# Mutating an antibody against a DUF4371 domain-containing protein

The starting design is an antibody Fv resting against a helix and neighbouring loop of a DUF4371 domain-containing protein.

Target: MLDLALNSDFSVFLDESGDLASVSGREEFEQAVVILLTELMRNSAIGEFDETTIKQKLKLEASRVARRHDYLSSVDGIEVSPHDSDPHKYVLRINYKSNHVFEEAISE

Starting design: VH: EVQLVESGGGLVQPGGSLRLSCAASGFTFSINAMHWVRQAPGKGLEWVAYIRSSTGFRSYADSVKGRFTISADTSKNTAYLQMNSLRAEDTAVYYCAREDDDKYDNFALAYWGQGTLVTVSS VL: DIQMTQSPSSLSASVGDRVTITCRASQSIYDFLAWYQQKPGKAPKLLIYSASSLQSGVPSRFSGSGSGTDFTLTISSLQPEDFATYYCQQVYSIDGTFGQGTKVEIK

Predicted complex (target, then binder):
């Protein structure tokens, strides 16, 4: 299963062969989580909630993506925490049972 | 309109094999997953197996691992359950079922076939 | 493995009664909970998905509530066609564990 690969600003780009770059498998799952959480953070209604509610909402939605992509059994946990130095950012952390860790900053 | 039709059930001796088919019509395989769920006579529902045909991802209940194999033929819009080394406790009505293809957060089984009876008896 | 405990195992009720069936998960499953109705000799029919969302074509007398570990299916005014067995299912993990069922019978 393939999808278009995106830069951090969600633009597309070309691979080494000059074709549109793509993602599959784990990278596709991780990209889908980042896109969804970024869209949720951009929603103006999210600012109406406290930090605990925001974290719970983001974690729930990331878990739905994991279930949809058949990755829920492959992860130990999905965590979302406030960014240490930027109050407008959160850090998504996906811990895999393989001991691989994916980490990405999510901003409005 | 979505329809699922199971076939291939019947009477088989312990240790025997049987292959069930689930023919689907009225939808695509893109992101919808196929499940097998069974129900022993007078008992509740038990999940058996899952396949996502687009990726080939498969999962099985512990009670059937190593004995049952789920597969799909997308050109025929059909899923299969190969059942080997059958035991008396495998006696059940076997349903194929599918998640809704358009619901982002709905993993519930929206579509069910009529079921096919498998009887494992000496 | 996520265990689903459904209560009661059976109940007797009259047409017009309010019926409540509960389901408890052994761990949090958020709102990943479905409810099904099954009549004798028929396949299960989806009633409620995502704990509280009504499936298309299901009468509004059916409702679901709960999140986390404790869930409830309610039939606000029981009709003759509602005498059936009801199952909850966690859909959080792929192995989709069902409760043992609740048989709703005519009193």
């Amino acid at each position: 299963m393939l999808d278009l690969a995106l830069n951090s600003d969600f633009s597309v780009f070309l691979d080494e062969s000059g074709d549109l770059a793509s993602v599959s498998g784990r990278e596709e799952f991780e990209q889908a989580v980042v896109i969804l959480l970024t869209e949720l953070m951009r929603n103006s209604a999210i600012g109406e909630f406290d930090e605990t509610t925001i974290k719970q909402k983001l974690k729930l939605e990331a878990s739905r993506v994991a279930r949809r992509h058949d990755y829920l059994s492959s992860v130990d946990g999905i965590e979302v925490s406030p960014h240490d130095s930027d109050p407008h950012k959160y850090v998504l952390r996906i811990n895999y049972k393989s001991n691989h860790v994916f980490e990405e900053a999510i901003s409005e | 309109e979505v329809q699922l039709v199971e076939s291939g059930g019947g009477l088989v001796q312990p240790g025997g094999s049987l292959r069930l088919s689930c023919a689907a019509s009225g939808f695509t395989f893109s992101i919808n997953a196929m499940h097998w769920v069974r129900q022993a006579p007078g008992k509740g529902l038990e999940w058996v197996a899952y396949i996502r045909s687009s990726t080939g991802f498969r999962s099985y209940a512990d009670s059937v691992k190593g004995r049952f194999t789920i597969s799909a033929d997308t050109s025929k819009n059909t899923a299969y359950l190969q059942m080997n080394s059958l035991r008396a406790e495998d006696t059940a009505v076997y349903y194929c079922a599918r998640e809704d293809d358009d619901k982002y957060d709905n993993f519930a089984l929206a579509y069910w076939g009529q079921g096919t009876l498998v009887t494992v008896s000496s | 493995d996520i265990q689903m405990t459904q209560s009661p195992s059976s109940l007797s009720a009259s047409v017009g009664d309010r019926v409540t069936i509960t389901c408890r998960a052994s761990q949090s499953i958020y709102d990943f909970l479905a409810w099904y109705q099954q009549k004798p000799g028929k396949a299960p029919k989806l009633l409620i998905y995502s704990a509280s969302s009504l499936q298309s074509g299901v009468p509004s007398r059916f409702s679901g509530s709960g999140s986390g570990t404790d869930f409830t299916l309610t039939i606000s005014s029981l009709q003759p066609e509602d005498f059936a067995t009801y199952y909850c299912q966690q859909v959080y993990s792929i192995d989709g564990t069902f409760g043992q069922g609740t048989k709703v019978e005519i009193k």

Numbering is sequential along each chain. Heavy CDR-H2 gathers around the target's loop residue D70, while CDR-H3 and the light chain meet its helical L60, R64, R67, R68 and L72. All structures and outcomes here are model predictions, untested by experiment. Each mutant is compared with the reference, the best design so far.

## Heavy D to T at position 105; light Y to E at 30 and S to T at 93

Q: What does moving a negative charge between chains do?

A: The modelled interaction gets much weaker, with no reliable pose. Heavy D105 formed a salt bridge with target R64, and light Y30 covered target L60. Either loss could matter.

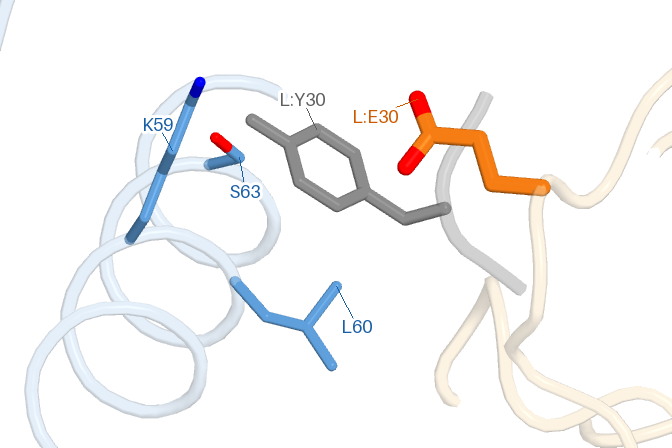
Light Y to E at 30 near target K59, L60 and S63, with the old side chain gray, the new orange and the target blue. Here and below, any dashes link polar atoms that lie close in one sampled model; the text goes by what most predictions agree on, which may be fewer bonds.

## Heavy F to Y at position 57 and F to E at 107; light V to Q at 91

Q: How do more polar side chains fare?

A: They are expected to reduce affinity sharply. Heavy F107 lay against target R67 and R68, and an acid may replace that broad face poorly, though the uncertain pose and accompanying mutations leave this open.

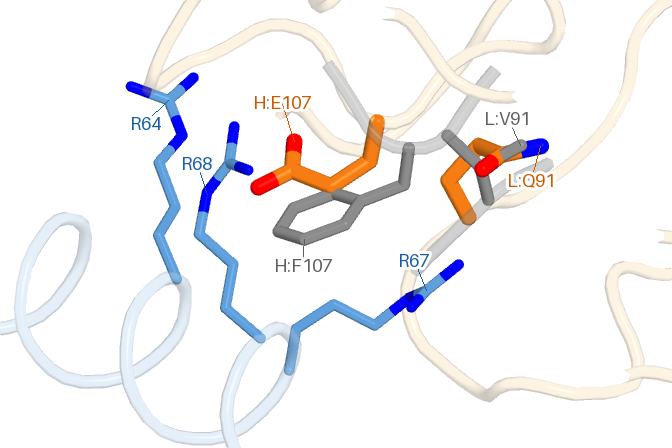
Heavy F to E at 107 and light V to Q at 91, with target R64, R67 and R68.

## Light F to Q at position 32

Q: Can an amide replace this CDR-L1 ring?

A: The modelled interaction weakens. Light F32 packed against target L60, R64 and R67. Glutamine yields no dependable pose, suggesting that the flat, nonpolar surface helps seat the helix.

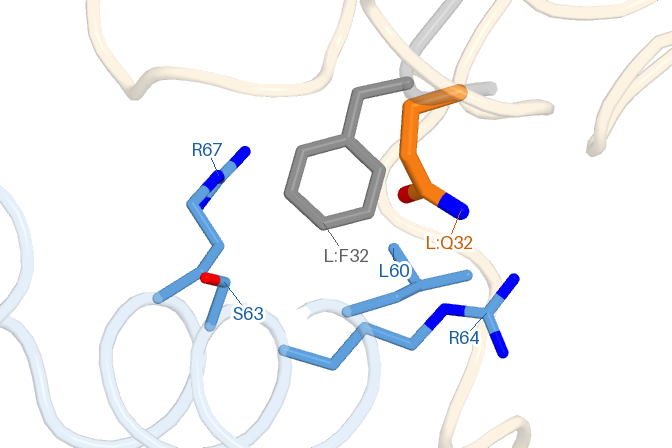
Light F to Q at 32, with target L60, S63, R64 and R67.

## Heavy S to E at position 54; light V to P at 91 and Y to N at 92

Q: What follows from reshaping CDR-L3 alongside CDR-H2?

A: Predicted affinity falls steeply, and placement becomes uncertain. Light V91 and Y92 hydrogen-bonded to target R67 through their backbones. Proline may distort that stretch, while asparagine lacks the ring that met target L72.

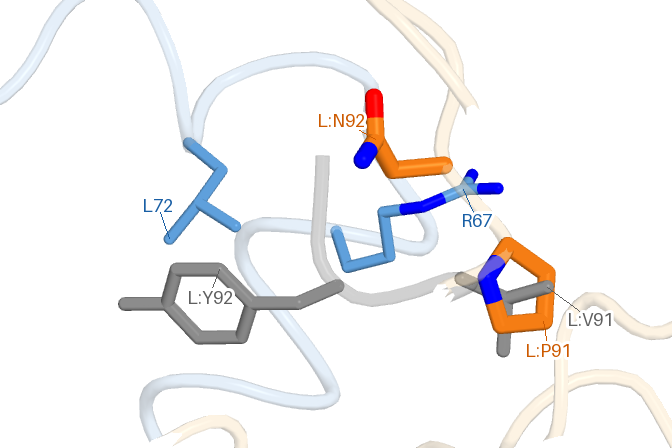
Light V to P at 91 and Y to N at 92, overlaid on the earlier pose with target R67 and L72.

## Heavy Y to K at position 50 and Y to E at 104; light D to E at 31

Q: What if two tyrosines become charged and an acid lengthens?

A: A much weaker interaction is modelled, without a settled pose. Heavy Y50 hydrogen-bonded to target D70, light D31 paired with target R64, and heavy Y104 only grazed the target. Their contributions cannot be separated here.

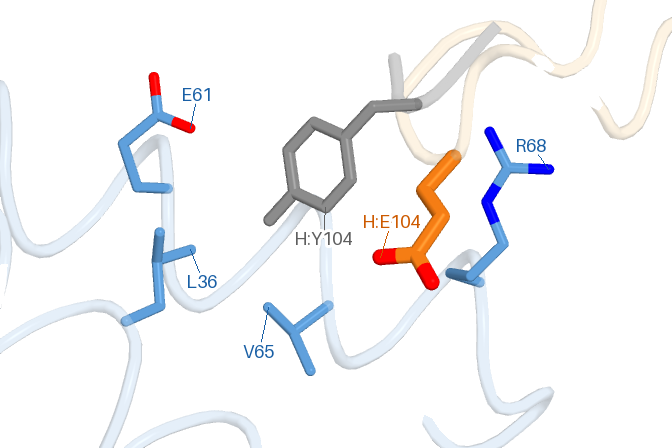
Heavy Y to E at 104, overlaid on the earlier pose with target L36, E61, V65 and R68.

## Heavy Y to Q at position 50

Q: How does glutamine compare with tyrosine here?

A: It is expected to reduce affinity greatly, and no convincing pose emerges. Heavy Y50 both packed against and hydrogen-bonded to target D70. Glutamine can donate hydrogen bonds too, so the ring's reach and rigidity probably count.

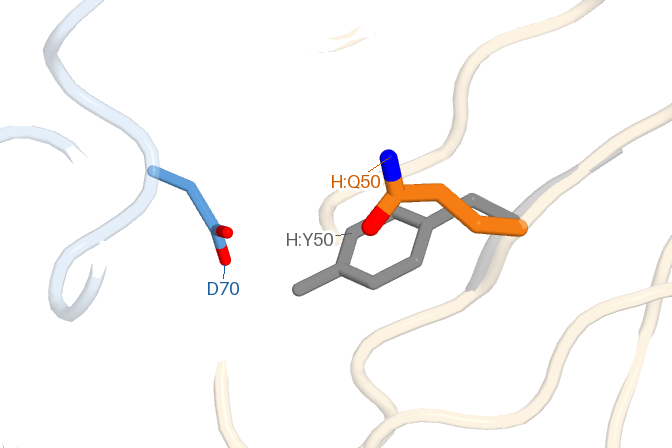
Heavy Y to Q at 50, overlaid on the earlier pose with target D70.

## Light D to S at position 31

Q: What about a small, neutral residue in CDR-L1?

A: The modelled interaction becomes far weaker. Serine cannot make light D31's salt bridge to target R64, which may explain the unresolved placement.

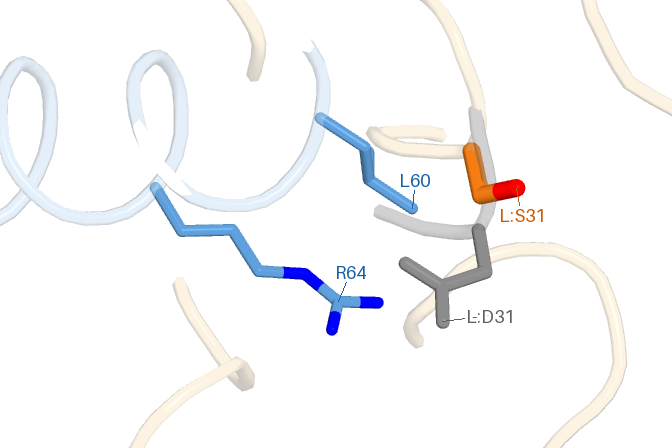
Light D to S at 31, with target L60 and R64.

## Light D to W at position 31

Q: And a large aromatic at the same site?

A: This too is expected to reduce affinity heavily, leaving the pose in doubt. Small and large replacements both suffer, pointing to the acid's pairing with target R64 in this reference.

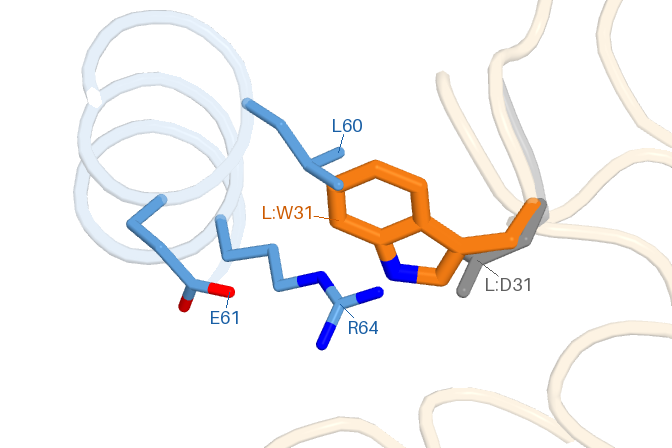
Light D to W at 31, overlaid on the earlier pose with target L60, E61 and R64.

## Light S to Y at position 93

Q: What does a ring do at this CDR-L3 site?

A: The modelled interaction gets stronger. Serine only brushed target R67, whereas tyrosine packs against target L72, plausibly covering nonpolar surface. Heavy D101 also gains a salt bridge to target R68, and heavy Y104 meets target R64. This mutant becomes the reference.

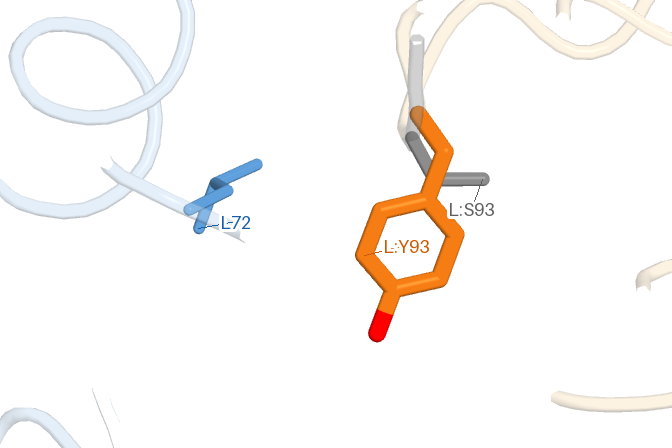
Light S to Y at 93, with target L72.

## Heavy E to Q at position 99, Y to R at 104 and A to D at 110

Q: How does redistributing charge in CDR-H3 turn out?

A: It is expected to enhance affinity, and all three mutations carry forward. Heavy Q99 hydrogen-bonds to target R67, replacing salt bridges to R67 and R68, while heavy D105 now pairs with R68. Heavy R104 gives up tyrosine's packing on target R64, and heavy D110 makes no lasting contact. These exchanges do not clearly explain the gain.

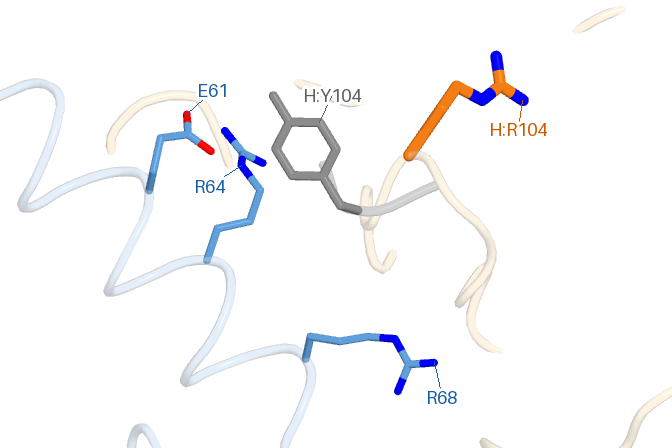
Heavy Y to R at 104, with target E61, R64 and R68.

## Heavy F to Y at position 57, D to N at 105 and F to K at 107

Q: What happens when CDR-H3 becomes more positive?

A: The modelled interaction weakens drastically, with no trustworthy pose. Heavy D105 paired with target R68, and heavy F107 spanned target R64, R67 and R68. Removing an acid and adding lysine there plausibly causes repulsion.

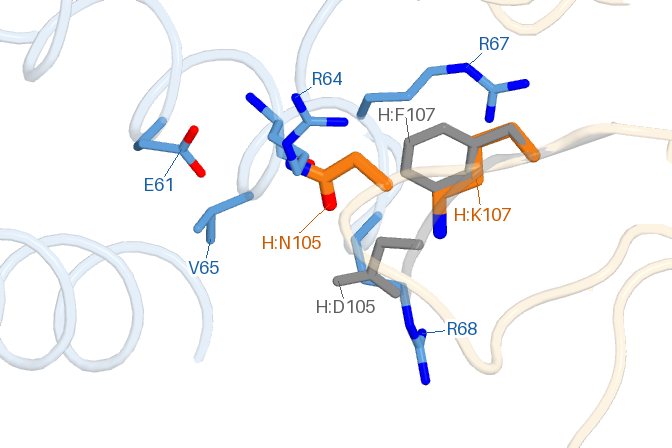
Heavy D to N at 105 and F to K at 107, overlaid on the earlier pose with target R64, R67 and R68.

## Heavy Y to E at position 50 and F to Y at 57; light Y to H at 93

Q: What comes of exchanging these three aromatics?

A: Expect a large reduction in affinity; the model cannot place this mutant securely. Heavy Y50 and F57 met target D70, which glutamate might repel. Light Y93's packing on target L72 may also suffer.

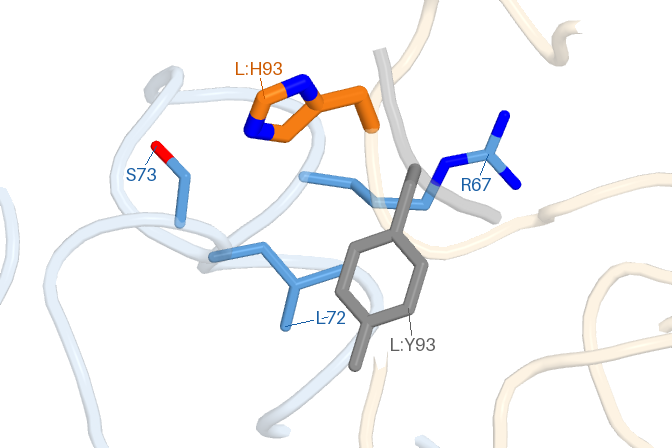
Light Y to H at 93, with target R67, L72 and S73.

## Light Y to W at position 92

Q: Does a larger ring change anything?

A: The modelled interaction stays about the same. Tryptophan keeps the contacts with target R67 and L72 and adds S63 and R64. However, light D31 loses its salt bridge and light F32 leaves target L60, perhaps cancelling the benefit. The reference stands.

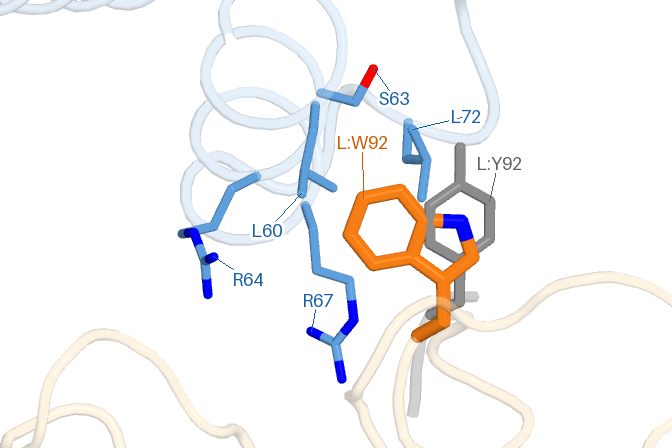
Light Y to W at 92, with target L60, S63, R64, R67 and L72.

## Heavy S to E at position 54 and D to E at 101; light V to N at 91

Q: How do two glutamates and an asparagine fare?

A: They are expected to reduce affinity. Heavy E54 gains packing on target M1, and light N91 keeps the backbone bond to target R67. But heavy E101 loses aspartate's salt bridge to target R68, and nearby packing thins, possibly outweighing the new contact.

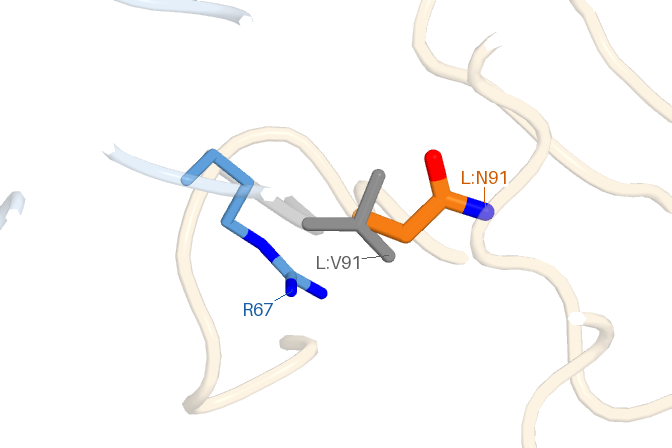
Light V to N at 91, with target R67.

## Heavy S to T at position 53; light Y to W at 92 and Y to T at 93

Q: What if the tryptophan comes with two threonines?

A: The modelled interaction strengthens, and this mutant becomes the reference. Light W92 again spans target S63, R64 and L72, and light D31's bridge again disappears. Light T93 leaves L72. Heavy T53 makes no steady contact, though neighbouring R52 now packs on target R68. Tryptophan alone was neutral, so the gain appears to need one or both threonines.

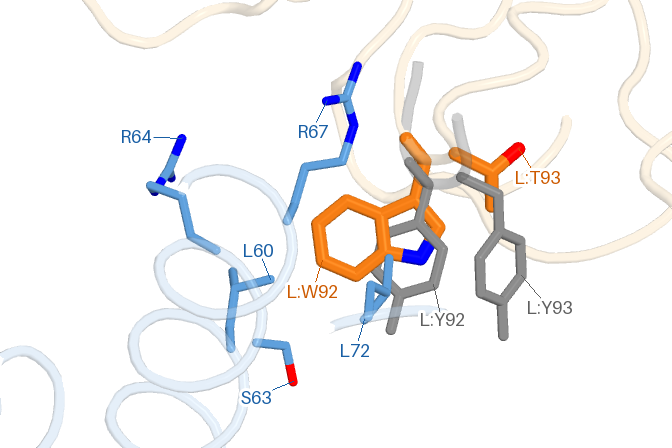
Light Y to W at 92 and Y to T at 93, with target L60, S63, R64, R67 and L72.

## The final design

This last mutant is the best overall, with a far stronger modelled interaction than the start and a moderately confident interface. It carries heavy T53, Q99, R104 and D110, and light W92 and T93.

Final design: VH: EVQLVESGGGLVQPGGSLRLSCAASGFTFSINAMHWVRQAPGKGLEWVAYIRTSTGFRSYADSVKGRFTISADTSKNTAYLQMNSLRAEDTAVYYCARQDDDKRDNFALDYWGQGTLVTVSS VL: DIQMTQSPSSLSASVGDRVTITCRASQSIYDFLAWYQQKPGKAPKLLIYSASSLQSGVPSRFSGSGSGTDFTLTISSLQPEDFATYYCQQVWTIDGTFGQGTKVEIK

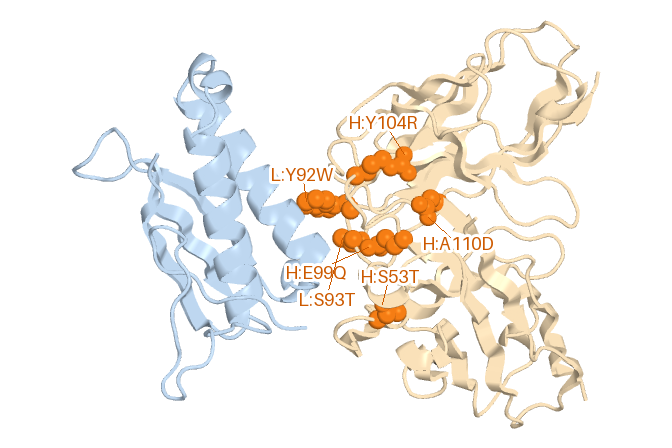
The final complex, target pale blue and binder pale orange, with mutated side chains as orange spheres.

## What this target wants

The predictions favor aromatic faces along the target's arginine-rich helix, from heavy F107 and light F32 and W92, with light Y30 covering target L60. Target R67 takes hydrogen bonds from heavy Q99 and the light 91–92 backbone, while R68 pairs with an acid, heavy D105. Around target D70, they favor the rings of heavy Y50 and F57 and the positive charge of heavy R52.

They disfavor glutamine at heavy 50 or light 32 and, less certainly, charged replacements at heavy 50 or 107. Light D31 is safest kept, although its salt bridge is absent from the final model.